# Redesigning a Minibinder Against Proteasome Assembly Chaperone 4

The target is Proteasome assembly chaperone 4 from Mucorales.

Target sequence: MATKSIIHTFYLYTRASIFFSLFFFYKLYTMITVEPEFKIYQETHLFMTEPVHFQVTGMRQSVFIWVGKEDGKLGDLSMAVPPFASHTVASSTSLLGKSVSEESKNLARKLAKRYKQQFYVSFNLNQSDDMLFVFVEKKLMEILKTIF

Starting minibinder: MKEYKFKNGKIRSSYDPDKKQLILEFINNEGGKISRYRLEIEFIDSKDPESKRRVRVILYEDGERKEFERTLK

In silico complex, binder last:
């Protein structure tokens, strides 16, 4: 009777210990395997009564920016990286551009230099309105201030 | 993946810093037609100014796969 009770108690203790170890290992594994840290900033601002949607996704050492209208299309994408230490200009390229636009590439270079981060910038606005781009850049700088 | 919804669509994004890979998904449902775009964008970095920095892109447009590479300038 005492021998069976000791074995049963040891079995239960061993099972609980294994379960807690697996739980701690799982927690440690998820903390050690670098999950992308995502900070999503999602804002809608009116420009002359028309909604303009902003998505800024802050990730570890990278930022994705999408600005667009109601349909959520992707008509443009550029990226830039910070300049080499001896250079003054950030490197950039267009990745997707059915209507090639220098605005997203230019902004990506500016932001990559300013914040020393990789930037992906997508403008899906379907028009080249200087007042709209000024409005958009102003709002993006406000959002980026909360990230940096 | 993180998701941002619009009236007629959504954007999903994720980034793997170990692979230096951005994944973007764009889903649009306009007039009952569903369009799907997926980009897998890998940044191939170099600390050496003599080496070219590149981006490898895999684009899925409604299931059609395209792959291309860009050099940063």
């Amino acid at each position: 009777m005492a021998t069976k009770s000791i074995i049963h108690t040891f079995y239960l203790y061993t099972r609980a210990s294994i379960f807690f170890s697996l739980f701690f290992f799982y927690k440690l594994y998820t903390m050690i395997t670098v999950e992308p840290e995502f900070k999503i900033y999602q804002e809608t601002h009116l420009f002359m009564t028309e909604p303009v949607h902003f998505q800024v996704t802050g990730m570890r050492q990278s930022v994705f920016i999408w600005v667009g209208k109601e349909d959520g299309k992707l008509g443009d994408l550029s990226m830039a990286v910070p300049p080499f230490a001896s250079h003054t200009v950030a490197s950039s390229t267009s990745l997707l551009g059915k209507s090639v636009s220098e605005e997203s590439k230019n902004l990506a270079r500016k932001l990559a230099k300013r914040y020393k981060q990789q930037f992906y910038v997508s403008f899906n606005l379907n028009q080249s309105d200087d007042m709209l781009f000024v409005f958009v850049e102003k709002k993006l700088m406000e959002i980026l201030k909360t990230i940096f | 993946m993180k998701e941002y919804k619009f009236k007629n669509g959504k954007i999903r994004s994720s980034y793997d810093p170990d692979k230096k890979q951005l994944i973007l998904e764009f889903i649009n449902n306009e007039g009952g037609k569903i369009s799907r775009y997926r980009l897998e964008i890998e940044f191939i970095d170099s600390k050496d100014p003599e080496s070219k920095r590149r981006v490898r892109v895999i684009l899925y447009e409604d299931g059609e796969r395209k792959e291309f590479e860009r050099t940063l300038k």

Every structure and every change in binding described here comes from a computational model scoring predicted interfaces; nothing was measured.

## F6Q + F68M

The first candidate changed F6, on the binder's first strand, to glutamine and F68, on its last strand, to methionine. Computed binding went down against the starting design, which stayed the running best. F6 had packed against the target's G72, while F68 only grazed the target's L95. In the candidate, neither new side chain could be placed with confidence. Polar glutamine may be a poor stand-in for a greasy ring, but the two mutations came together and their effects can't be separated.

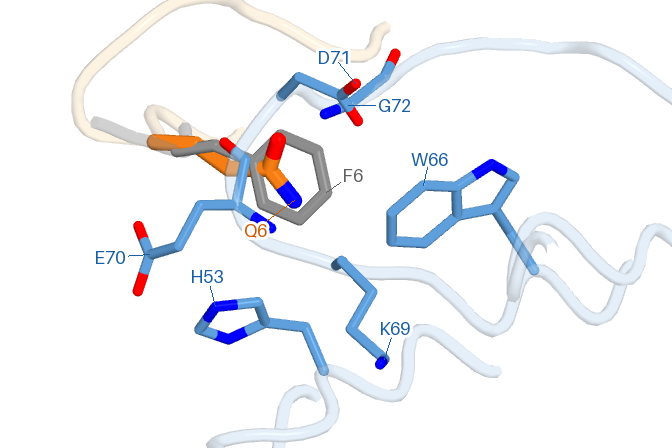
Close-up of F6Q, old side chain gray and new one orange, with the target's H53, W66, K69, E70, D71 and G72 in blue. The close-ups each come from a single predicted structure, whose polar contacts are dashed; the text goes by what most predictions agree on, which may be fewer bonds.

## F26Y

F26 lies on strand 3, and here it became tyrosine, which keeps the ring and adds a hydroxyl. The candidate came out behind in the prediction and was dropped. F26 had packed on the target's F64 and L74, a greasy pair. The model gave no reliable placement for Y26, so its contacts are unknown; the likeliest reason for the loss is that a polar hydroxyl sits poorly among hydrophobic neighbors.

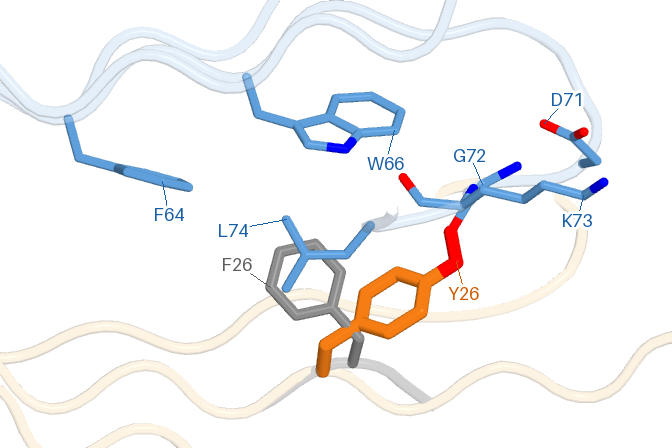
Close-up of F26Y with the target's F64, W66, D71, G72, K73 and L74.

## F6L

This mutation returned to position 6 and replaced the phenylalanine with leucine. Predicted affinity rose, and F6L was carried forward. Where F6 had packed only on the target's G72, L6 packed on the target's H53, W66 and E70. Elsewhere, the binder's L39 picked up a contact with the target's L74. A smaller, still greasy side chain probably settles more easily among these residues than the bulky ring did.

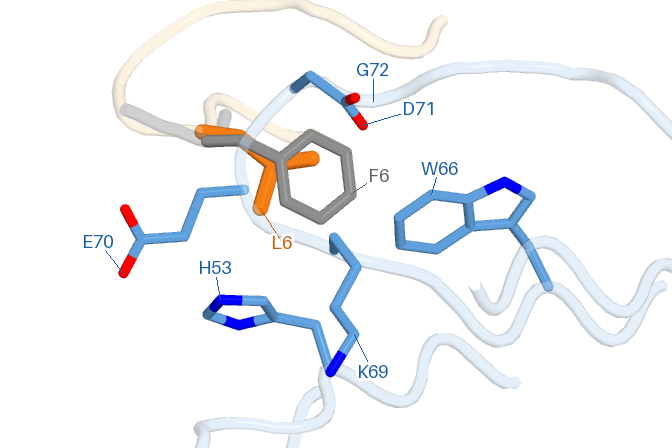
Close-up of F6L with the target's H53, W66, K69, E70, D71 and G72.

## K73I

K73 is the binder's last residue, in the tail after strand 6, and isoleucine took its place. The result was a much weaker expected binder, so the running best stood. K73 had joined the target's S92 through a hydrogen bond between the two backbones, not through its side chain. I73 had no trustworthy placement, so whether that bond survived is unclear. The mutation also removes a positive charge, but the contacts don't explain so large a drop.

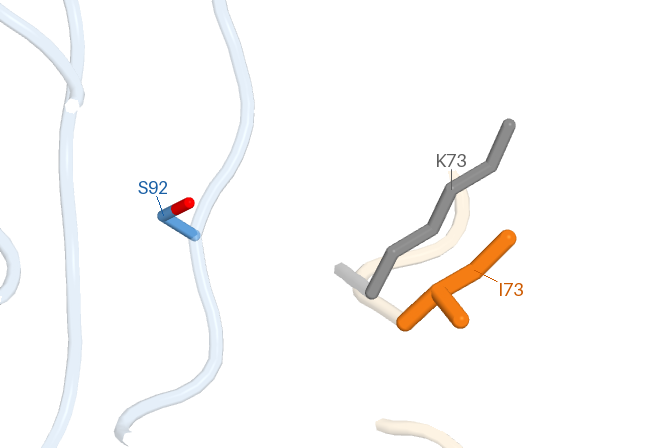
Close-up of K73I with the target's S92.

## I11A

On strand 2, I11 was cut back to alanine. Computed binding fell, and the mutation was not kept. I11 had packed on the target's W66; A11 did no more than graze the target's Q55. The binder's L6 also lost its packing on the target's H53, and Y15 its packing on M59, although F26 gained F64 and I41 gained Y120. Alanine is probably too small to fill the space beside the tryptophan.

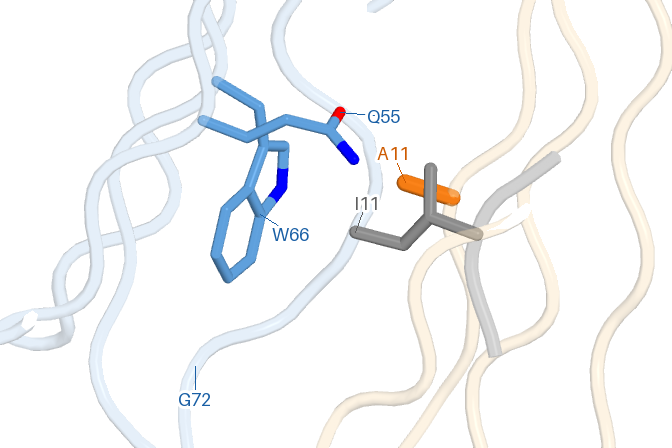
Close-up of I11A with the target's Q55, W66 and G72.

## L6R + I11L

Two neighboring positions changed together: L6 to arginine on strand 1 and I11 to leucine on strand 2. The candidate ranked far behind the running best and was set aside. R6 still packed on the target's H53 and W66, added Q55, and its side chain hydrogen-bonded to the backbone of K69. L11 moved from the target's W66 to F64. Y15 lost a hydrogen bond to the target's Q118. Placing a charge where leucine had packed may be costly, but this pair can't show which mutation did the harm.

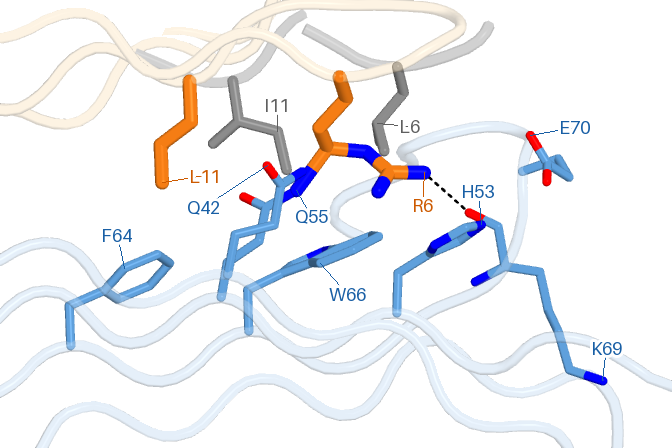
Close-up of L6R and I11L with the target's Q42, H53, Q55, F64, W66, K69 and E70.

## F26V

Position 26 came up again, this time with valine, which is greasy but smaller and has no ring. The prediction put this candidate behind, and F26 stayed. In the running best, F26 packed on the target's W66, K73 and L74; V26 kept only L74. The binder's L39 also let go of the target's L74 and L96. Valine most likely lacks the size to span this patch.

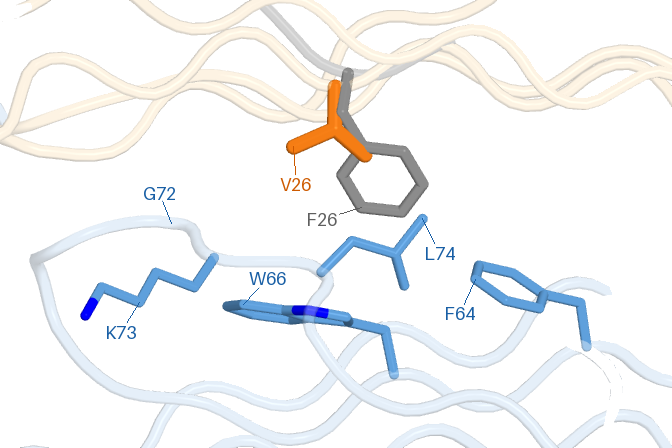
Close-up of F26V with the target's F64, W66, G72, K73 and L74.

## F43Q + L72S

F43, in the loop after strand 4, became glutamine, and L72, near the end of the chain, became serine. Together they were expected to bind less well, and neither was adopted. F43 had packed on the target's M79 and V81, and L72 on those two plus S91, S92 and T93. Q43 only brushed M59 and R60, while S72 held no lasting contact. The binder also shifted on the target. Losing greasy packing at both sites may explain the result, though this candidate alone can't divide the blame.

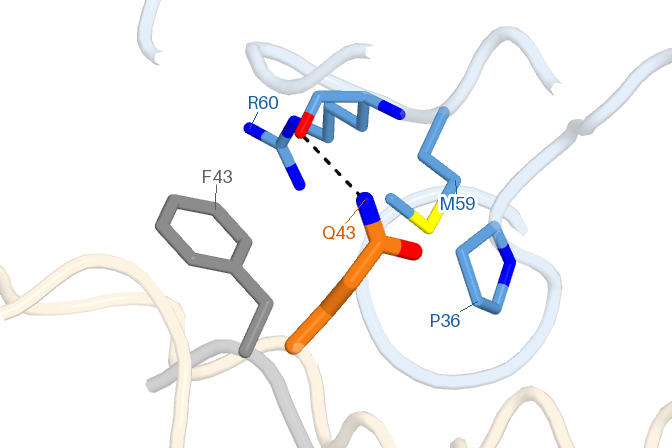
Close-up of F43Q, the old binder laid onto the new pose, with the target's P36, M59 and R60.

## F43Q

Here the glutamine at position 43 was tried alone, with L72 left in place. Computed binding went up by a large margin, and F43Q joined the running best. Q43 gave up the target's M79 and V81 and packed on R60 instead. The pose shifted again: the binder's L22 gained the target's F38 and T57, and K7's backbone gained a hydrogen bond to E70, while L6 lost W66. A polar side chain plausibly suits a place beside a charged arginine, but the contacts don't account for the size of the gain. Beside the previous candidate, this one shows that L72S was the costly half of that pair.

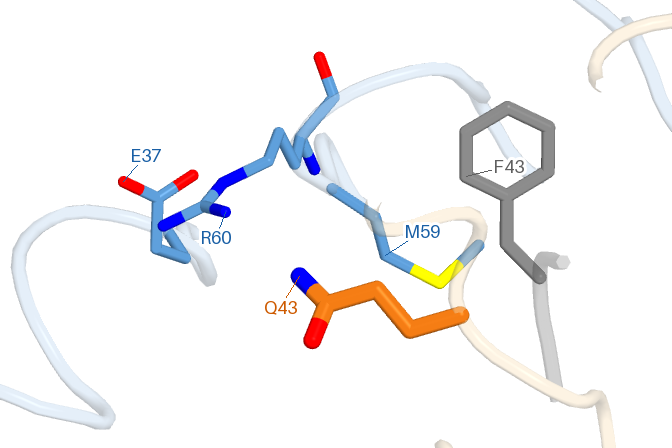
Close-up of F43Q, the old binder laid onto the new pose, with the target's E37, M59 and R60.

## S46I

S46 sits in the same loop, just before the helix, and was replaced by isoleucine. The candidate came out behind, so serine remained. S46 had barely met the target's Q61, whereas I46 packed on V81, P82 and Q118. That local gain came with another shift in pose, which cost K7's backbone hydrogen bond to the target's E70 and L22's packing on F38 and T57. The losses elsewhere may have outweighed the new greasy contact.

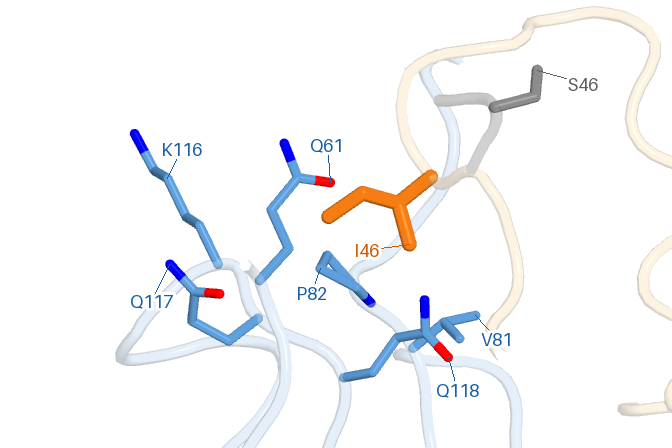
Close-up of S46I, the old binder laid onto the new pose, with the target's Q61, V81, P82, K116, Q117 and Q118.

## L6E

Glutamate replaced L6 on strand 1. Predicted affinity fell steeply, and leucine was retained. L6 had packed on the target's H53 and E70; E6 merely skimmed Q42 and Q55. The pose moved, and the neighboring K7 and N8 lost their contacts with the target's E70. A negative charge is a likely misfit here, since it replaces a greasy side chain close to the target's own acidic E70.

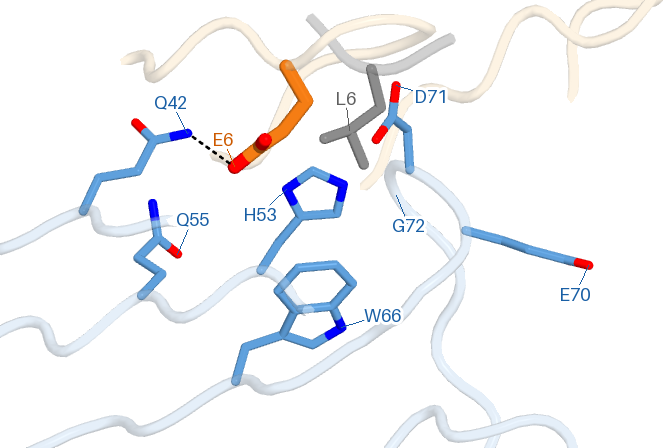
Close-up of L6E with the target's Q42, H53, Q55, W66, E70, D71 and G72.

## R54I

R54, at the start of strand 5, was changed to isoleucine. This was a far weaker binder by prediction and went no further. R54 had reached the target through its backbone, hydrogen-bonded to Q118, and I54 kept no stable contact. The pose shifted, and the binder's L22 lost the target's F38 and T57. Since the arginine side chain made no listed contact, its chemistry doesn't clearly explain the drop.

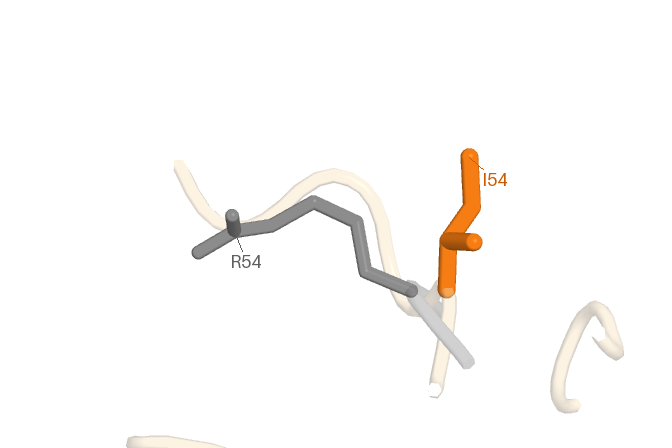
Close-up of R54I, the old binder laid onto the new pose, with no target residue close enough to be drawn.

## L24F

On strand 3, L24 was enlarged to phenylalanine. Computed binding was essentially unchanged, and the running best kept its leucine. F24 held on to the target's F64 and added T57. Meanwhile, the binder's L22 lost T57, L39 lost L74 and I41 lost F64. The extra reach of the ring was probably offset by those losses.

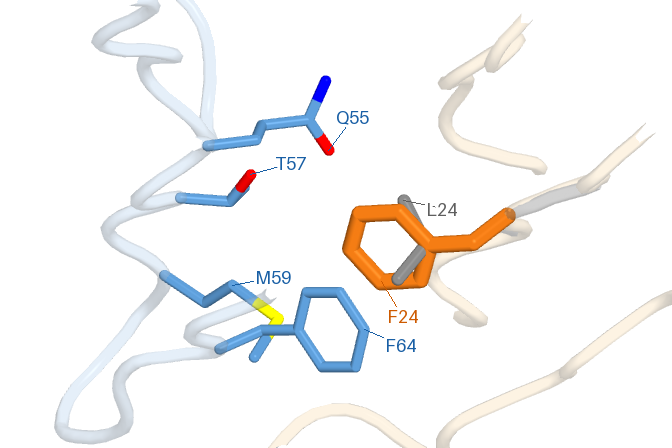
Close-up of L24F with the target's Q55, T57, M59 and F64.

## L72D

L72, near the end of the chain, was changed to aspartate. The candidate fell far behind in the prediction, and L72 stayed. The leucine had packed on the target's V81, S91, S92 and T93, and D72 held none of them. The pose shifted as well, with K2 losing the target's I40 and L39 losing L77. A charged side chain cannot replace greasy packing against V81, which probably explains much of the loss.

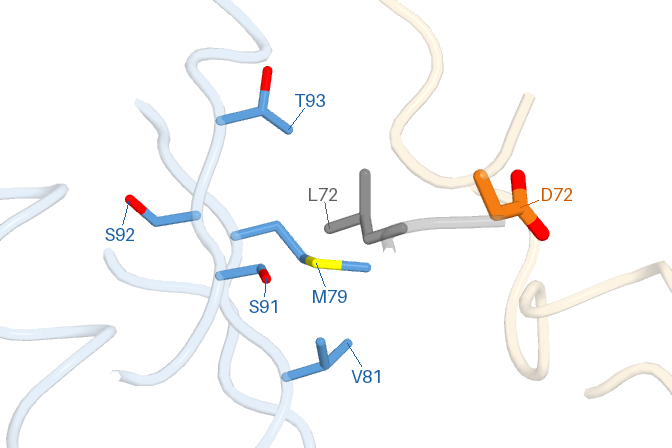
Close-up of L72D with the target's M79, V81, S91, S92 and T93.

## N8K + Y37Q

This pair changed N8, in the loop after strand 1, to lysine and Y37, on strand 4, to glutamine. The candidate came out ahead, and both mutations were carried forward. K8 kept the backbone hydrogen bond with the target's E70 and added a salt bridge to it. Q37 still packed on the target's L74 and gained a side-chain hydrogen bond to its backbone. K7's backbone bond to E70 was lost, as was K52's bond to Q61. Opposite charges make K8 an attractive explanation, but the two mutations were never tested apart.

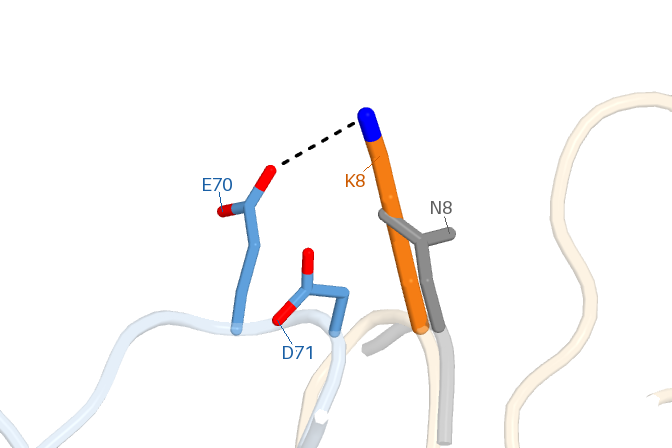
Close-up of N8K with the target's E70 and D71.

## S13T + K73N

S13, on strand 2, became threonine, and K73, at the chain's end, became asparagine. Computed binding dropped, and neither was kept. T13 preserved the hydrogen bond to the target's Q55 and added packing on F38. N73 exchanged a backbone hydrogen bond to the target's S91 for one with S92's backbone. Small contacts with the target's Q42, R60 and Q61 vanished elsewhere. Nothing here clearly explains the loss or assigns it to one mutation.

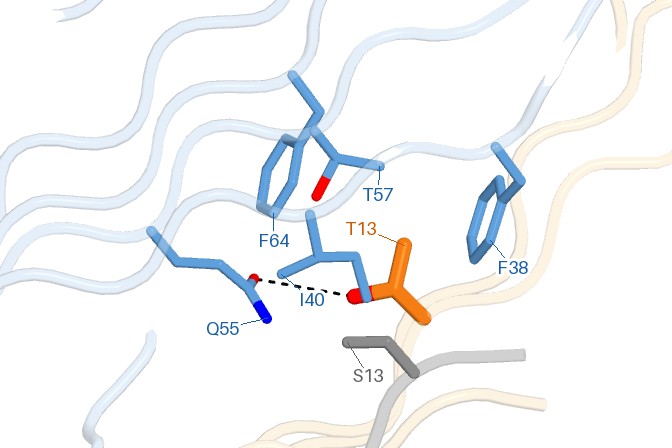
Close-up of S13T with the target's F38, I40, Q55, T57 and F64.

## F68R

F68, on strand 6, was replaced by arginine. The candidate was expected to bind less well, so phenylalanine stayed. F68 had packed on the target's T93 and L95, and R68 found no steady partner. A charged side chain is probably a poor substitute for a ring beside a leucine.

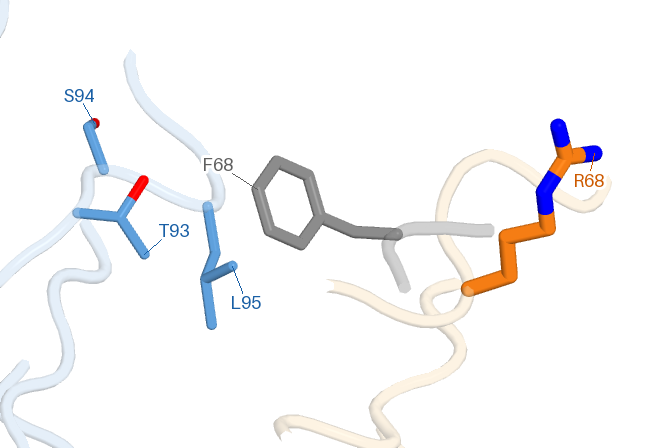
Close-up of F68R with the target's T93, S94 and L95.

## The final design

The best design overall is the N8K + Y37Q candidate, which also carries F6L and F43Q. Its predicted affinity is far above the starting design's, and the model is confident in its interface.

Final minibinder: MKEYKLKKGKIRSSYDPDKKQLILEFINNEGGKISRQRLEIEQIDSKDPESKRRVRVILYEDGERKEFERTLK

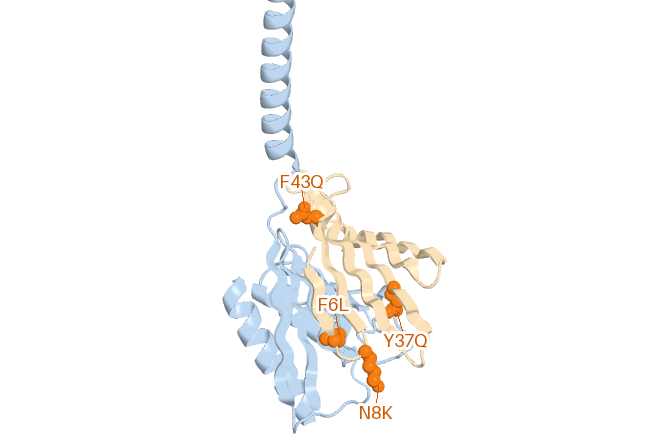
The whole final complex, target pale blue and binder pale orange, with the side chains that differ from the start as orange spheres.

## What this target wants from a binder

The predictions favor greasy side chains of the right size on the binder's strands. Position 6 does best with leucine, near the target's H53, W66 and E70; phenylalanine was weaker and glutamate much weaker. Position 11 favors isoleucine over alanine beside W66. Position 26 favors phenylalanine against F64, W66 and L74, since both an added hydroxyl and a smaller side chain cost binding. Position 24 accepts leucine or phenylalanine about equally.

Near the end of the chain, L72 should stay greasy to cover the target's V81 and the S91 to T93 stretch: serine hurt, and aspartate hurt more. F68 is preferred to arginine beside T93 and L95.

Polar and charged side chains pay off in particular places. Glutamine at position 43, next to the target's R60, was strongly favored over phenylalanine. Lysine at position 8, facing the acidic E70, and glutamine at position 37, by L74, helped as a pair, with their separate shares unknown.

What to avoid, by these predictions, is a charge in place of a greasy contact, as at positions 6, 68 and 72. Isoleucine is also disfavored at positions 46, 54 and 73, even though at 46 it gained contacts. A new local contact is worth little if the rest of the binder shifts and loses its own.